# An antibody meets a helical arginine

An arginine projects from a helix of the target into a cluster of acidic and aromatic antibody side chains. Its charged tip can form salt bridges, while its flat face and long stem offer surfaces to lean against. The target is a DUF3606 domain-containing protein from Pseudomonadota, and the binder is an antibody Fv.

Target sequence: MSDKVTISDIRRAGHCVSGAKAWFERHNLDFRDFIKNGIDEETFLASGDALGVAVVEHKRKLGNDG

Starting antibody: VH: EVQLQESGPGLAKPSQTLSLTCSVTGSSITSNEWNWIRKFPGNKLEYMGYIDYGGSTFYNPSLKSQISITRDTSKNHYYLQLNSVTTEDTATYYCAREEPVSSDLAVWGTGTTVTVSS VL: DIVLTQSPASLPVSLGQRATISCRASKSYDSDIYLLLHWYQQKPGQPPKPLIYLDDDLQSGVPARFSGSGSGTDFTLNIHPVEEEDAATYYCQHSYNLPFTFGGGTKLEIK

Co-folded model of the target and the binder:
């Protein structure tokens, strides 16, 4: 089961919501659904984009410290 | 059931450092983000900052180097320190847990009032 | 910082009527800022109580007479019908970017 990436994860990684929205649009992903429900890590990583990798790695690091 | 309870000195003098504690039960502070908010006598709310589940912080730039947020995971407490206070720091201080998906402040403490006066 | 301007500051309303509280953001960052808008109710001597998160989603236990809506930089909290227990101050708050900010509040009064 993959974990969900949320808007809070993006903010914690140092990125802005408008940049995230642009990213979702570029990858044909539903930003409104993301705000409401989050997105699977697998889907977020599927782009191969450095942003997706950085956000997921930051999220996993915080969870492991927890 | 998650509960948050603030505690503090009630009264502080100008130029002192204000130290507040948020005691958390029913959830580990190594999950979620843990926030401080204050309410001024004029009923204005100000977001002060958070400490996240990994111990990293965000501080409202309006508070610059005045603010520090720390935690003690063994006690399940997190703390607010506000340096060089003035009468304008008179407020009711709240701690609050941020929800991870919706990012709203869903659980609040009862608040502790601090009066800063000479 | 995003400034949230609430109107009116004071809202007298009769029992059973509709109360409409407005919140407007100082800048239009995009059409979806309203999705990250939340509403709180606060009564004297109590902490803020979550009412609505993510624009229009009711918090658990909040009656259906509360509703939220938004478009662009304009957001609305509606209470219909207004009941005695609704006398309180209402705040909007955004989580679009950091720092989070709150509106100035709207005091709902039963006349």

All structures and binding effects here are model predictions, not experimental findings. Numbering is sequential along each chain. Antibody residues are labelled heavy or light, and all others belong to the target.

Initially, that arginine, Arg12, lies against heavy Glu33, heavy Asp52 and heavy Tyr53. Its neighbour Arg11 meets both CDR3 loops, while light-chain aspartates pair with Lys21 and Lys36. Each variant is made from and compared with the incumbent, the best design so far, and its mutations carry forward only if it does better.

## CDR-H3 and CDR-L1

What happens when heavy V101N makes a CDR-H3 side chain polar?

Prediction: The mutation is predicted to be neutral. Heavy Val101 rests against Thr6 and Asn37, whereas asparagine only grazes Thr6, Ile7 and Ile35. Light Tyr34 settles against Arg32 and Ile35 as other light-chain contacts lapse, so gains may offset losses.

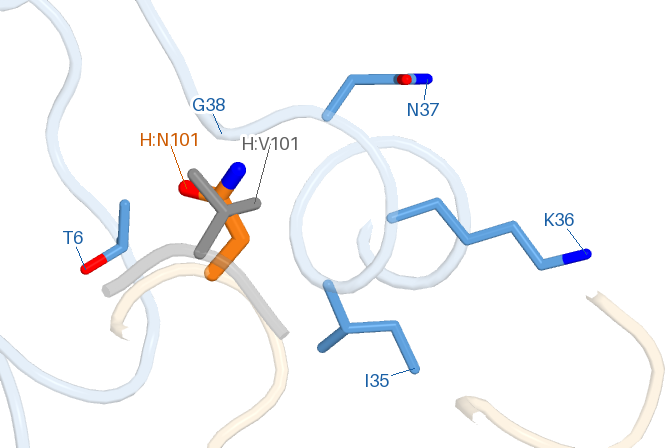
Heavy V101N near Thr6, Ile35 and Asn37, with the old side chain gray, the new one orange and target residues blue. Here and below, any dashes link polar atoms that lie close in one sampled model; the description keeps to bonds found in a majority of the models.

How does light L36E, an acid in CDR-L1, fare?

Prediction: Predicted affinity falls. Light Leu36 makes a hydrophobic contact with Ile35, and the glutamate variant cannot be placed reliably. Although the site is rich in positive charge, this spot is greasy, and burying a carboxylate here is probably costly.

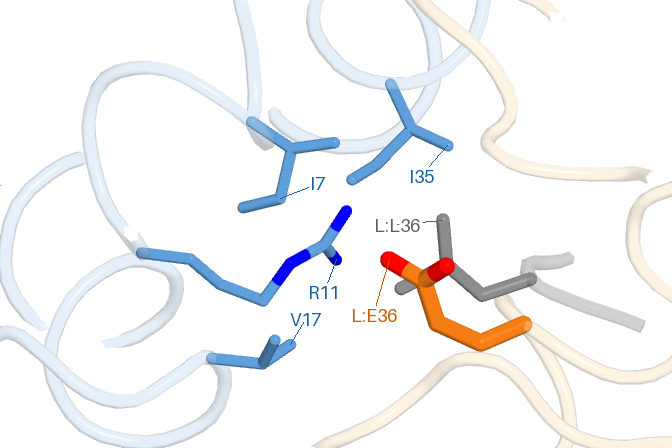
Light L36E with Ile7, Arg11, Val17 and Ile35.

What does heavy S103H do in CDR-H3?

Prediction: It is predicted to be deleterious. Heavy Ser103 hydrogen bonds to Arg11, and histidine leaves the binding arrangement uncertain. Its ring may be too large for a space that suits a hydroxyl.

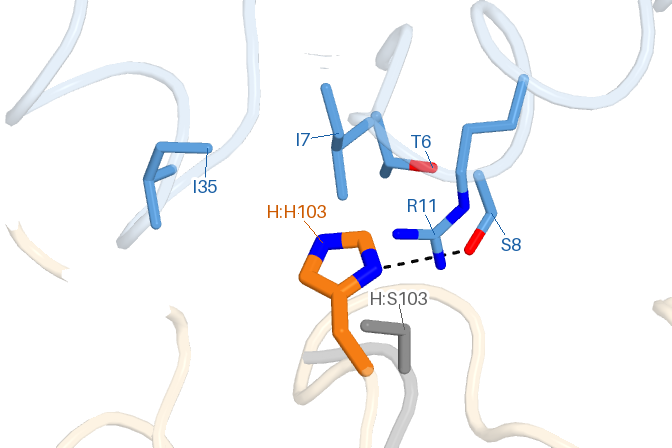
Heavy S103H beside Thr6, Ser8 and Arg11.

## The loops around Arg11 and Arg12

What comes of pairing heavy N32G in CDR-H1 with heavy G54S in CDR-H2?

Prediction: Predicted affinity holds steady. Heavy position 32 has no lasting target contact with either residue. Heavy Ser54 firms up the glycine's fleeting contact with Leu62, while light Asp30 loses its packing against Lys21. The exchange brings no evident net benefit.

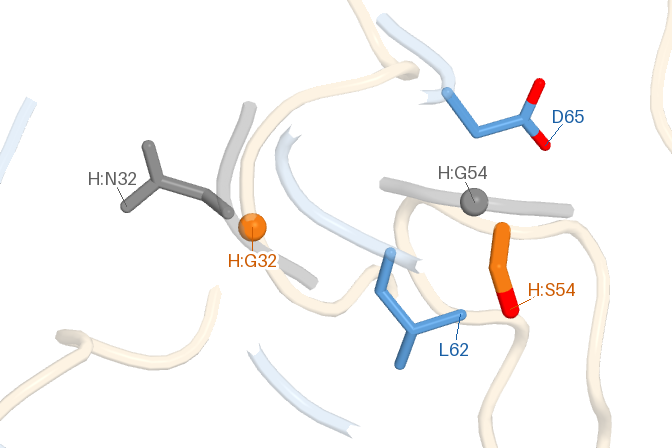
Heavy G54S and heavy N32G with Leu62 and Asp65.

How does the interface respond when heavy Y53F removes a CDR-H2 hydroxyl?

Prediction: The change is predicted to be neutral. Phenylalanine gives up tyrosine's hydrogen bond to the Lys59 backbone, but stays against Arg12 and Leu62 and reaches Gly63. Either that bond contributes little here or the added packing compensates.

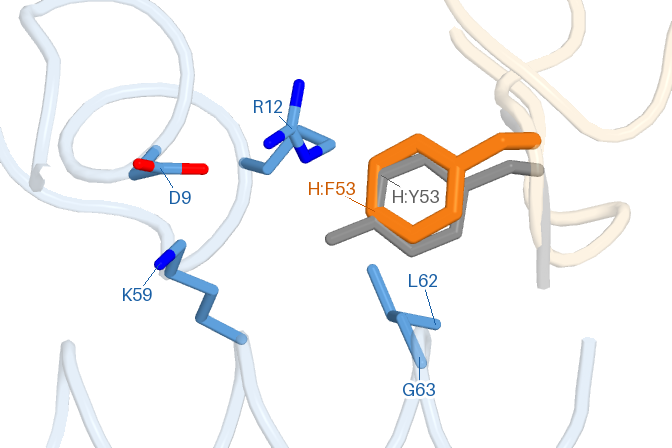
Heavy Y53F among Arg12, Lys59, Leu62 and Gly63.

What about light S31F in CDR-L1 together with light F100L in CDR-L3?

Prediction: Together they lower predicted affinity. Beforehand, light Ser31 brushes Lys21 and light Phe100 lies against Arg11; afterward, there is no dependable model of the complex. Losing an aromatic face beside arginine could be responsible, but so could the new bulk in CDR-L1.

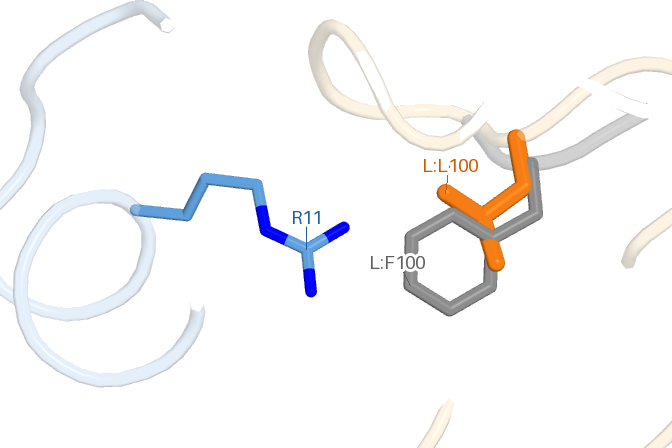
Light F100L next to Arg11.

What follows when heavy Y50D adds an acid to CDR-H2?

Prediction: Predicted affinity is essentially unchanged. Tyrosine's glancing contact with Arg12 becomes a salt bridge, and hydrogen bonds to Ser8 and Asp9 appear nearby. However, heavy Asp52 and heavy Tyr53 no longer sit snugly against Arg12. The new charge pair seems to be paid for with existing packing.

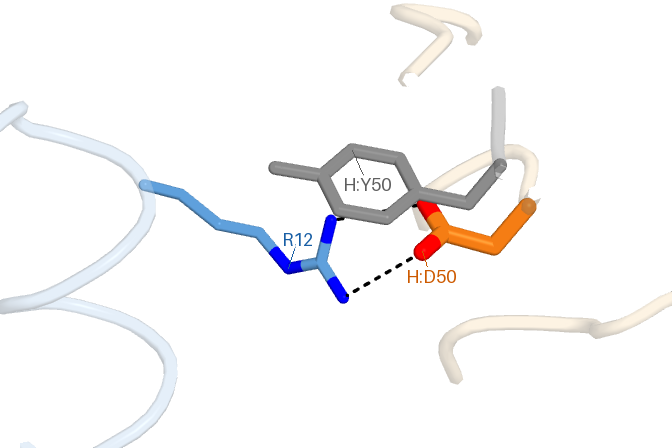
Heavy Y50D next to Arg12.

How do heavy Y53H in CDR-H2 and heavy S102K in CDR-H3 perform together?

Prediction: Predicted affinity rises, and this variant becomes the incumbent. Histidine keeps the hydrogen bond to the Lys59 backbone but drops tyrosine's packing against Arg12 and Leu62. Arg12 now rests against heavy Tyr50 and forms a salt bridge with heavy Glu98, so the smaller ring may let it find other partners. Heavy position 102 makes no persistent contact before or after, but its share of the gain cannot be separated out.

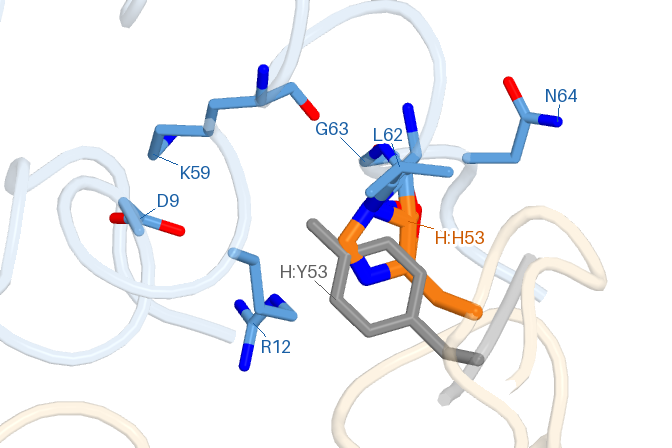
Heavy Y53H with Arg12, Lys59 and Leu62.

## CDR-H3 and the CDR-H2 turn

What is the effect of a longer hydrophobic side chain, heavy V101L?

Prediction: It is predicted to be neutral. Valine's close fit against Thr6 and Asn37 gives way to faint contacts with Thr6 and the stretch from Ile35 to Gly38. A broader, looser touch appears to serve equally well.

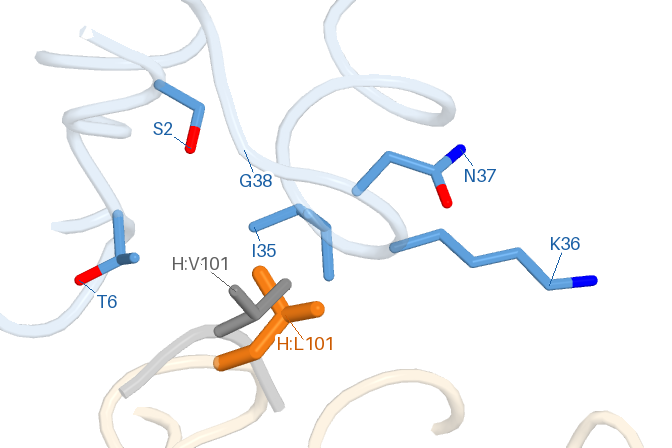
Heavy V101L near Thr6 and Ile35 through Gly38.

What if heavy H53Y restores the tyrosine, alongside heavy G54S?

Prediction: This pair is predicted to be deleterious. Tyrosine lies against Arg12, Leu62 and Gly63 and retains the Lys59 bond, while serine meets Leu62. Arg12 loses its contacts with heavy Tyr50 and heavy Glu98, and light Asp32 loses a salt bridge to Arg32. The reversal around Arg12 suggests the tyrosine is responsible, though this variant alone cannot establish that.

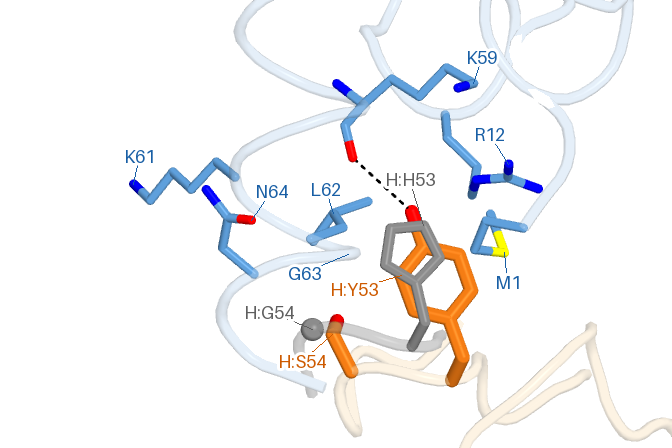
Heavy H53Y and heavy G54S with Arg12, Lys59, Leu62 and Gly63.

And what does heavy G54S do by itself?

Prediction: The mutation is predicted to be beneficial and joins the incumbent. Where glycine only skims Lys61 and Leu62, serine settles against Lys61. Heavy Asp52 gains a hydrogen bond to His58, and heavy His53 bonds to the His58 backbone. These gains apparently outweigh Arg11's lost contacts with heavy Glu98 and light Leu98.

This variant differs from the previous one only at heavy position 53, so histidine is favored over tyrosine in this setting. Serine's value seems to depend on that neighbour, since neither variant combining it with tyrosine brings a gain.

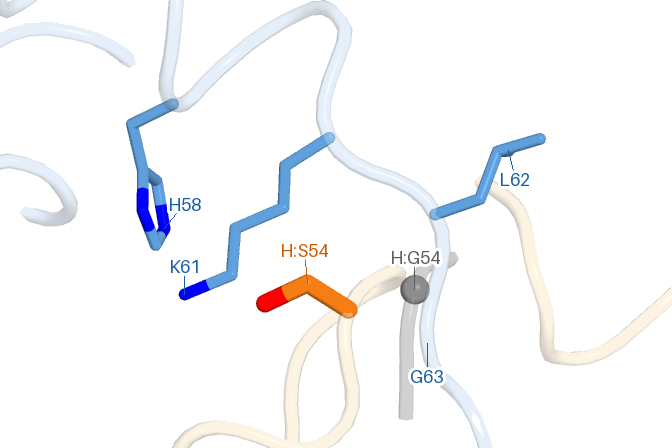
Heavy G54S beside His58, Lys61 and Leu62.

How does a large ring at the same position, heavy S54Y, compare?

Prediction: Predicted affinity falls. Tyrosine lies against Leu62 and Gly63 instead of Lys61, and the loop's hydrogen bonds to His58 and Lys59 disappear. Heavy Glu98 regains its salt bridge to Arg11, but the ring probably disrupts a more valuable polar network.

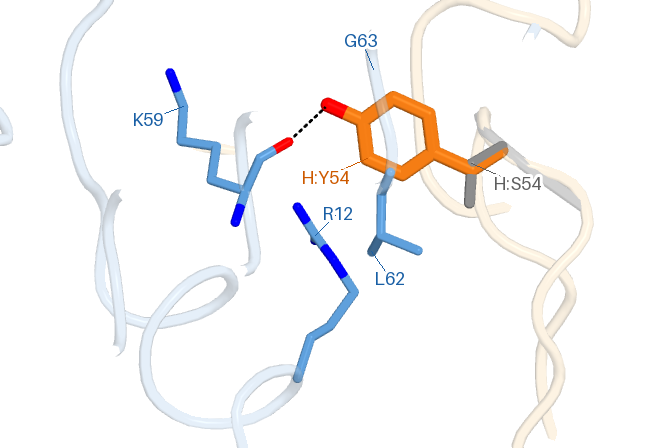
Heavy S54Y with Lys59, Leu62 and Gly63, the old binder laid onto the new pose.

## The heavy chain at Thr6 and Arg12

How does heavy V101L behave with heavy Ser54 in place?

Prediction: Again, predicted affinity stays level. Leucine keeps valine's contact with Thr6 and lets go of Asn37. Together with the asparagine result, this suggests a fairly tolerant position.

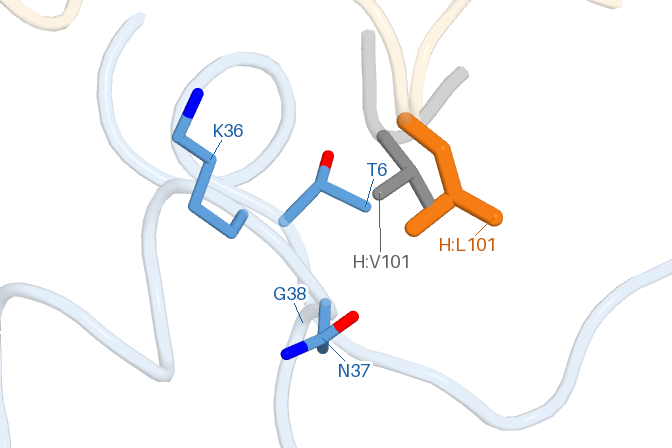
Heavy V101L with Thr6, Lys36, Asn37 and Gly38.

What does heavy Y50D do in the present incumbent?

Prediction: This time it is predicted to be deleterious. Aspartate again turns a marginal contact with Arg12 into a salt bridge, and heavy Asp52 again loses its packing there. Now the hydrogen bonds to His58 go too, as heavy His53 and heavy Ser54 meet Leu62. The starting antibody has no such bonds to lose, which may explain why the same mutation is neutral there.

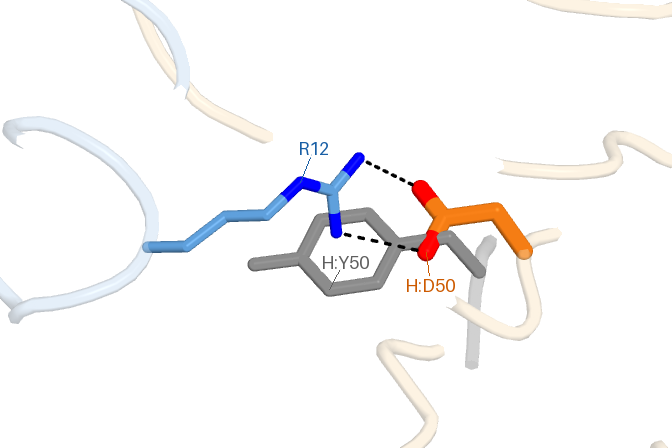
Heavy Y50D and the target's Arg12.

What happens when heavy P100S replaces the CDR-H3 proline?

Prediction: Predicted affinity drops. Proline hardly reaches Thr6, whereas serine hydrogen bonds to it through the backbone. Heavy Glu98 also switches its salt bridge from Arg12 to Arg11. The contacts offer no clear explanation, though proline's rigidity may help hold the loop in shape.

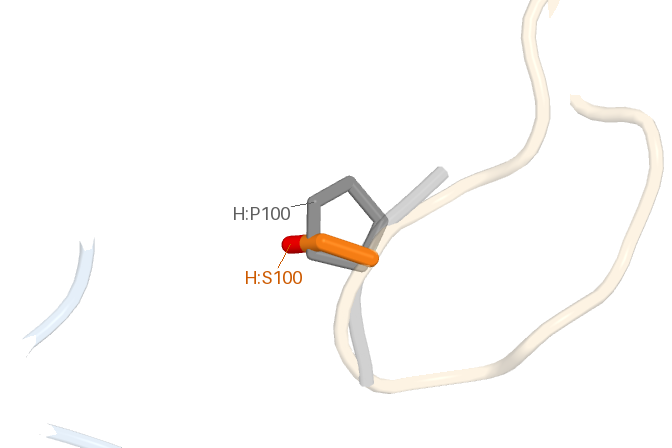
Heavy P100S, with no target residue close enough to draw.

How does heavy D52N, an amide in place of a CDR-H2 acid, fare?

Prediction: Predicted affinity falls sharply. Heavy Asp52 sits against Arg12 and hydrogen bonds to His58, while the asparagine variant yields no trustworthy arrangement. The side chains are nearly the same size, so the likely requirement is the negative charge or the carboxylate's ability to accept hydrogen bonds.

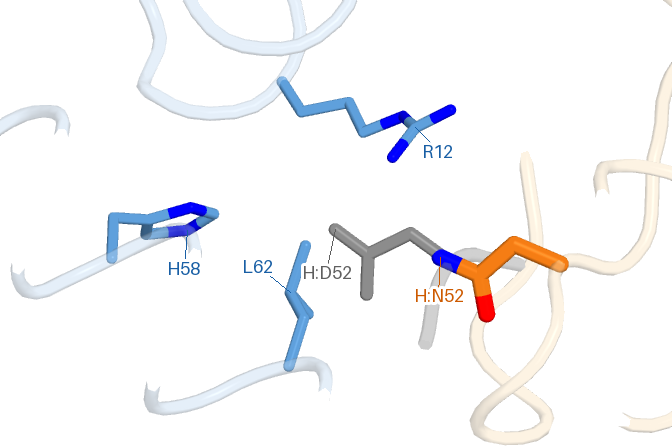
Heavy D52N with Arg12, His58 and Leu62.

What results from combining heavy P100S and heavy V101L?

Prediction: The combination is predicted to be deleterious. Serine's backbone bonds to Thr6 and Ser8, and leucine preserves valine's contacts with Thr6 and Asn37, so the contacts do not account for the decline. The single mutations point toward loss of the proline as the cause.

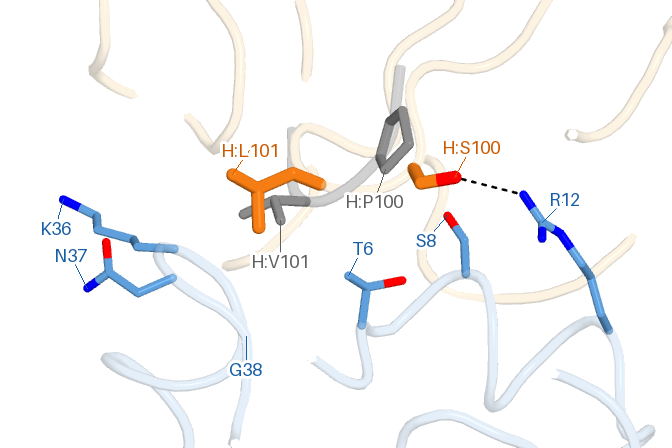
Heavy P100S and heavy V101L near Thr6, Ser8 and Asn37.

## The edge of CDR-L2

What does light Q59E, an acid in place of an amide, do?

Prediction: Predicted affinity rises, making this variant the incumbent. Neither glutamine nor glutamate touches the target consistently. Elsewhere, heavy His53 meets Met1 and the backbone of framework residue heavy Thr73 bonds to Asp65, although heavy Asp72 comes close to that like charge. Extra negative charge may suit this basic site, but no direct contact explains the gain.

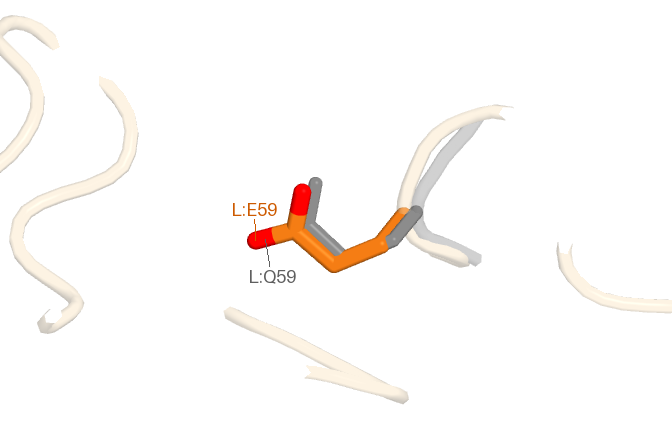
Light Q59E, with no target residue within drawing range.

## What this target wants

The best design overall carries heavy Y53H, heavy G54S, heavy S102K and light Q59E. Its predicted binding is far better than that of the starting antibody, and its interface is modelled with moderate confidence.

Final antibody: VH: EVQLQESGPGLAKPSQTLSLTCSVTGSSITSNEWNWIRKFPGNKLEYMGYIDHSGSTFYNPSLKSQISITRDTSKNHYYLQLNSVTTEDTATYYCAREEPVKSDLAVWGTGTTVTVSS VL: DIVLTQSPASLPVSLGQRATISCRASKSYDSDIYLLLHWYQQKPGQPPKPLIYLDDDLESGVPARFSGSGSGTDFTLNIHPVEEEDAATYYCQHSYNLPFTFGGGTKLEIK

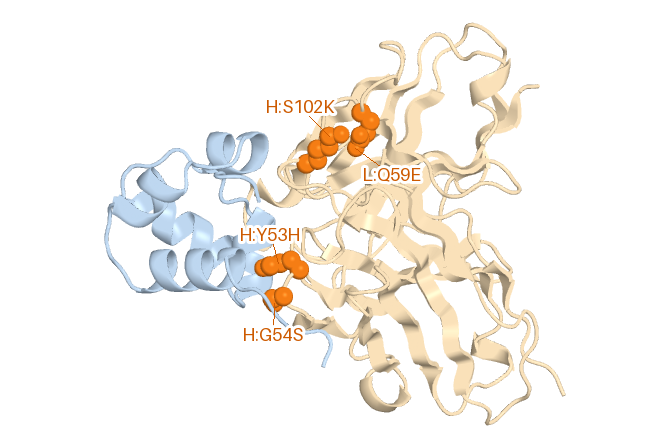
The whole final complex, with the target pale blue, the binder pale orange and side chains that differ from the start as orange spheres.

The predictions favor a compact, polar CDR-H2 spanning Arg12 and the stretch from His58 to Lys61. That means aspartate at heavy 52, histidine at heavy 53 to bond with the target backbone, and a small serine beside it at heavy 54. Heavy Glu33 and heavy Glu98 supply salt bridges to Arg12. In CDR-H3, proline is preferred at heavy 100 and serine at heavy 103, while heavy 101 tolerates some variety.

On the light chain, the favored design keeps hydrophobic light Leu36 against Ile7, Val17 and Ile35, and aromatic light Phe100 against Arg11, although the latter is never changed alone. Its aspartates pair with Lys21 and Lys36, contacts that no mutation tests directly. Glutamate is preferred at light 59, outside the contact surface.

The predictions argue against a charge at light 36, bulky rings at heavy 54 or 103, and above all neutralizing heavy Asp52. They also discourage adding a salt bridge or hydrogen bond at the expense of the His58 network or the CDR-H3 proline.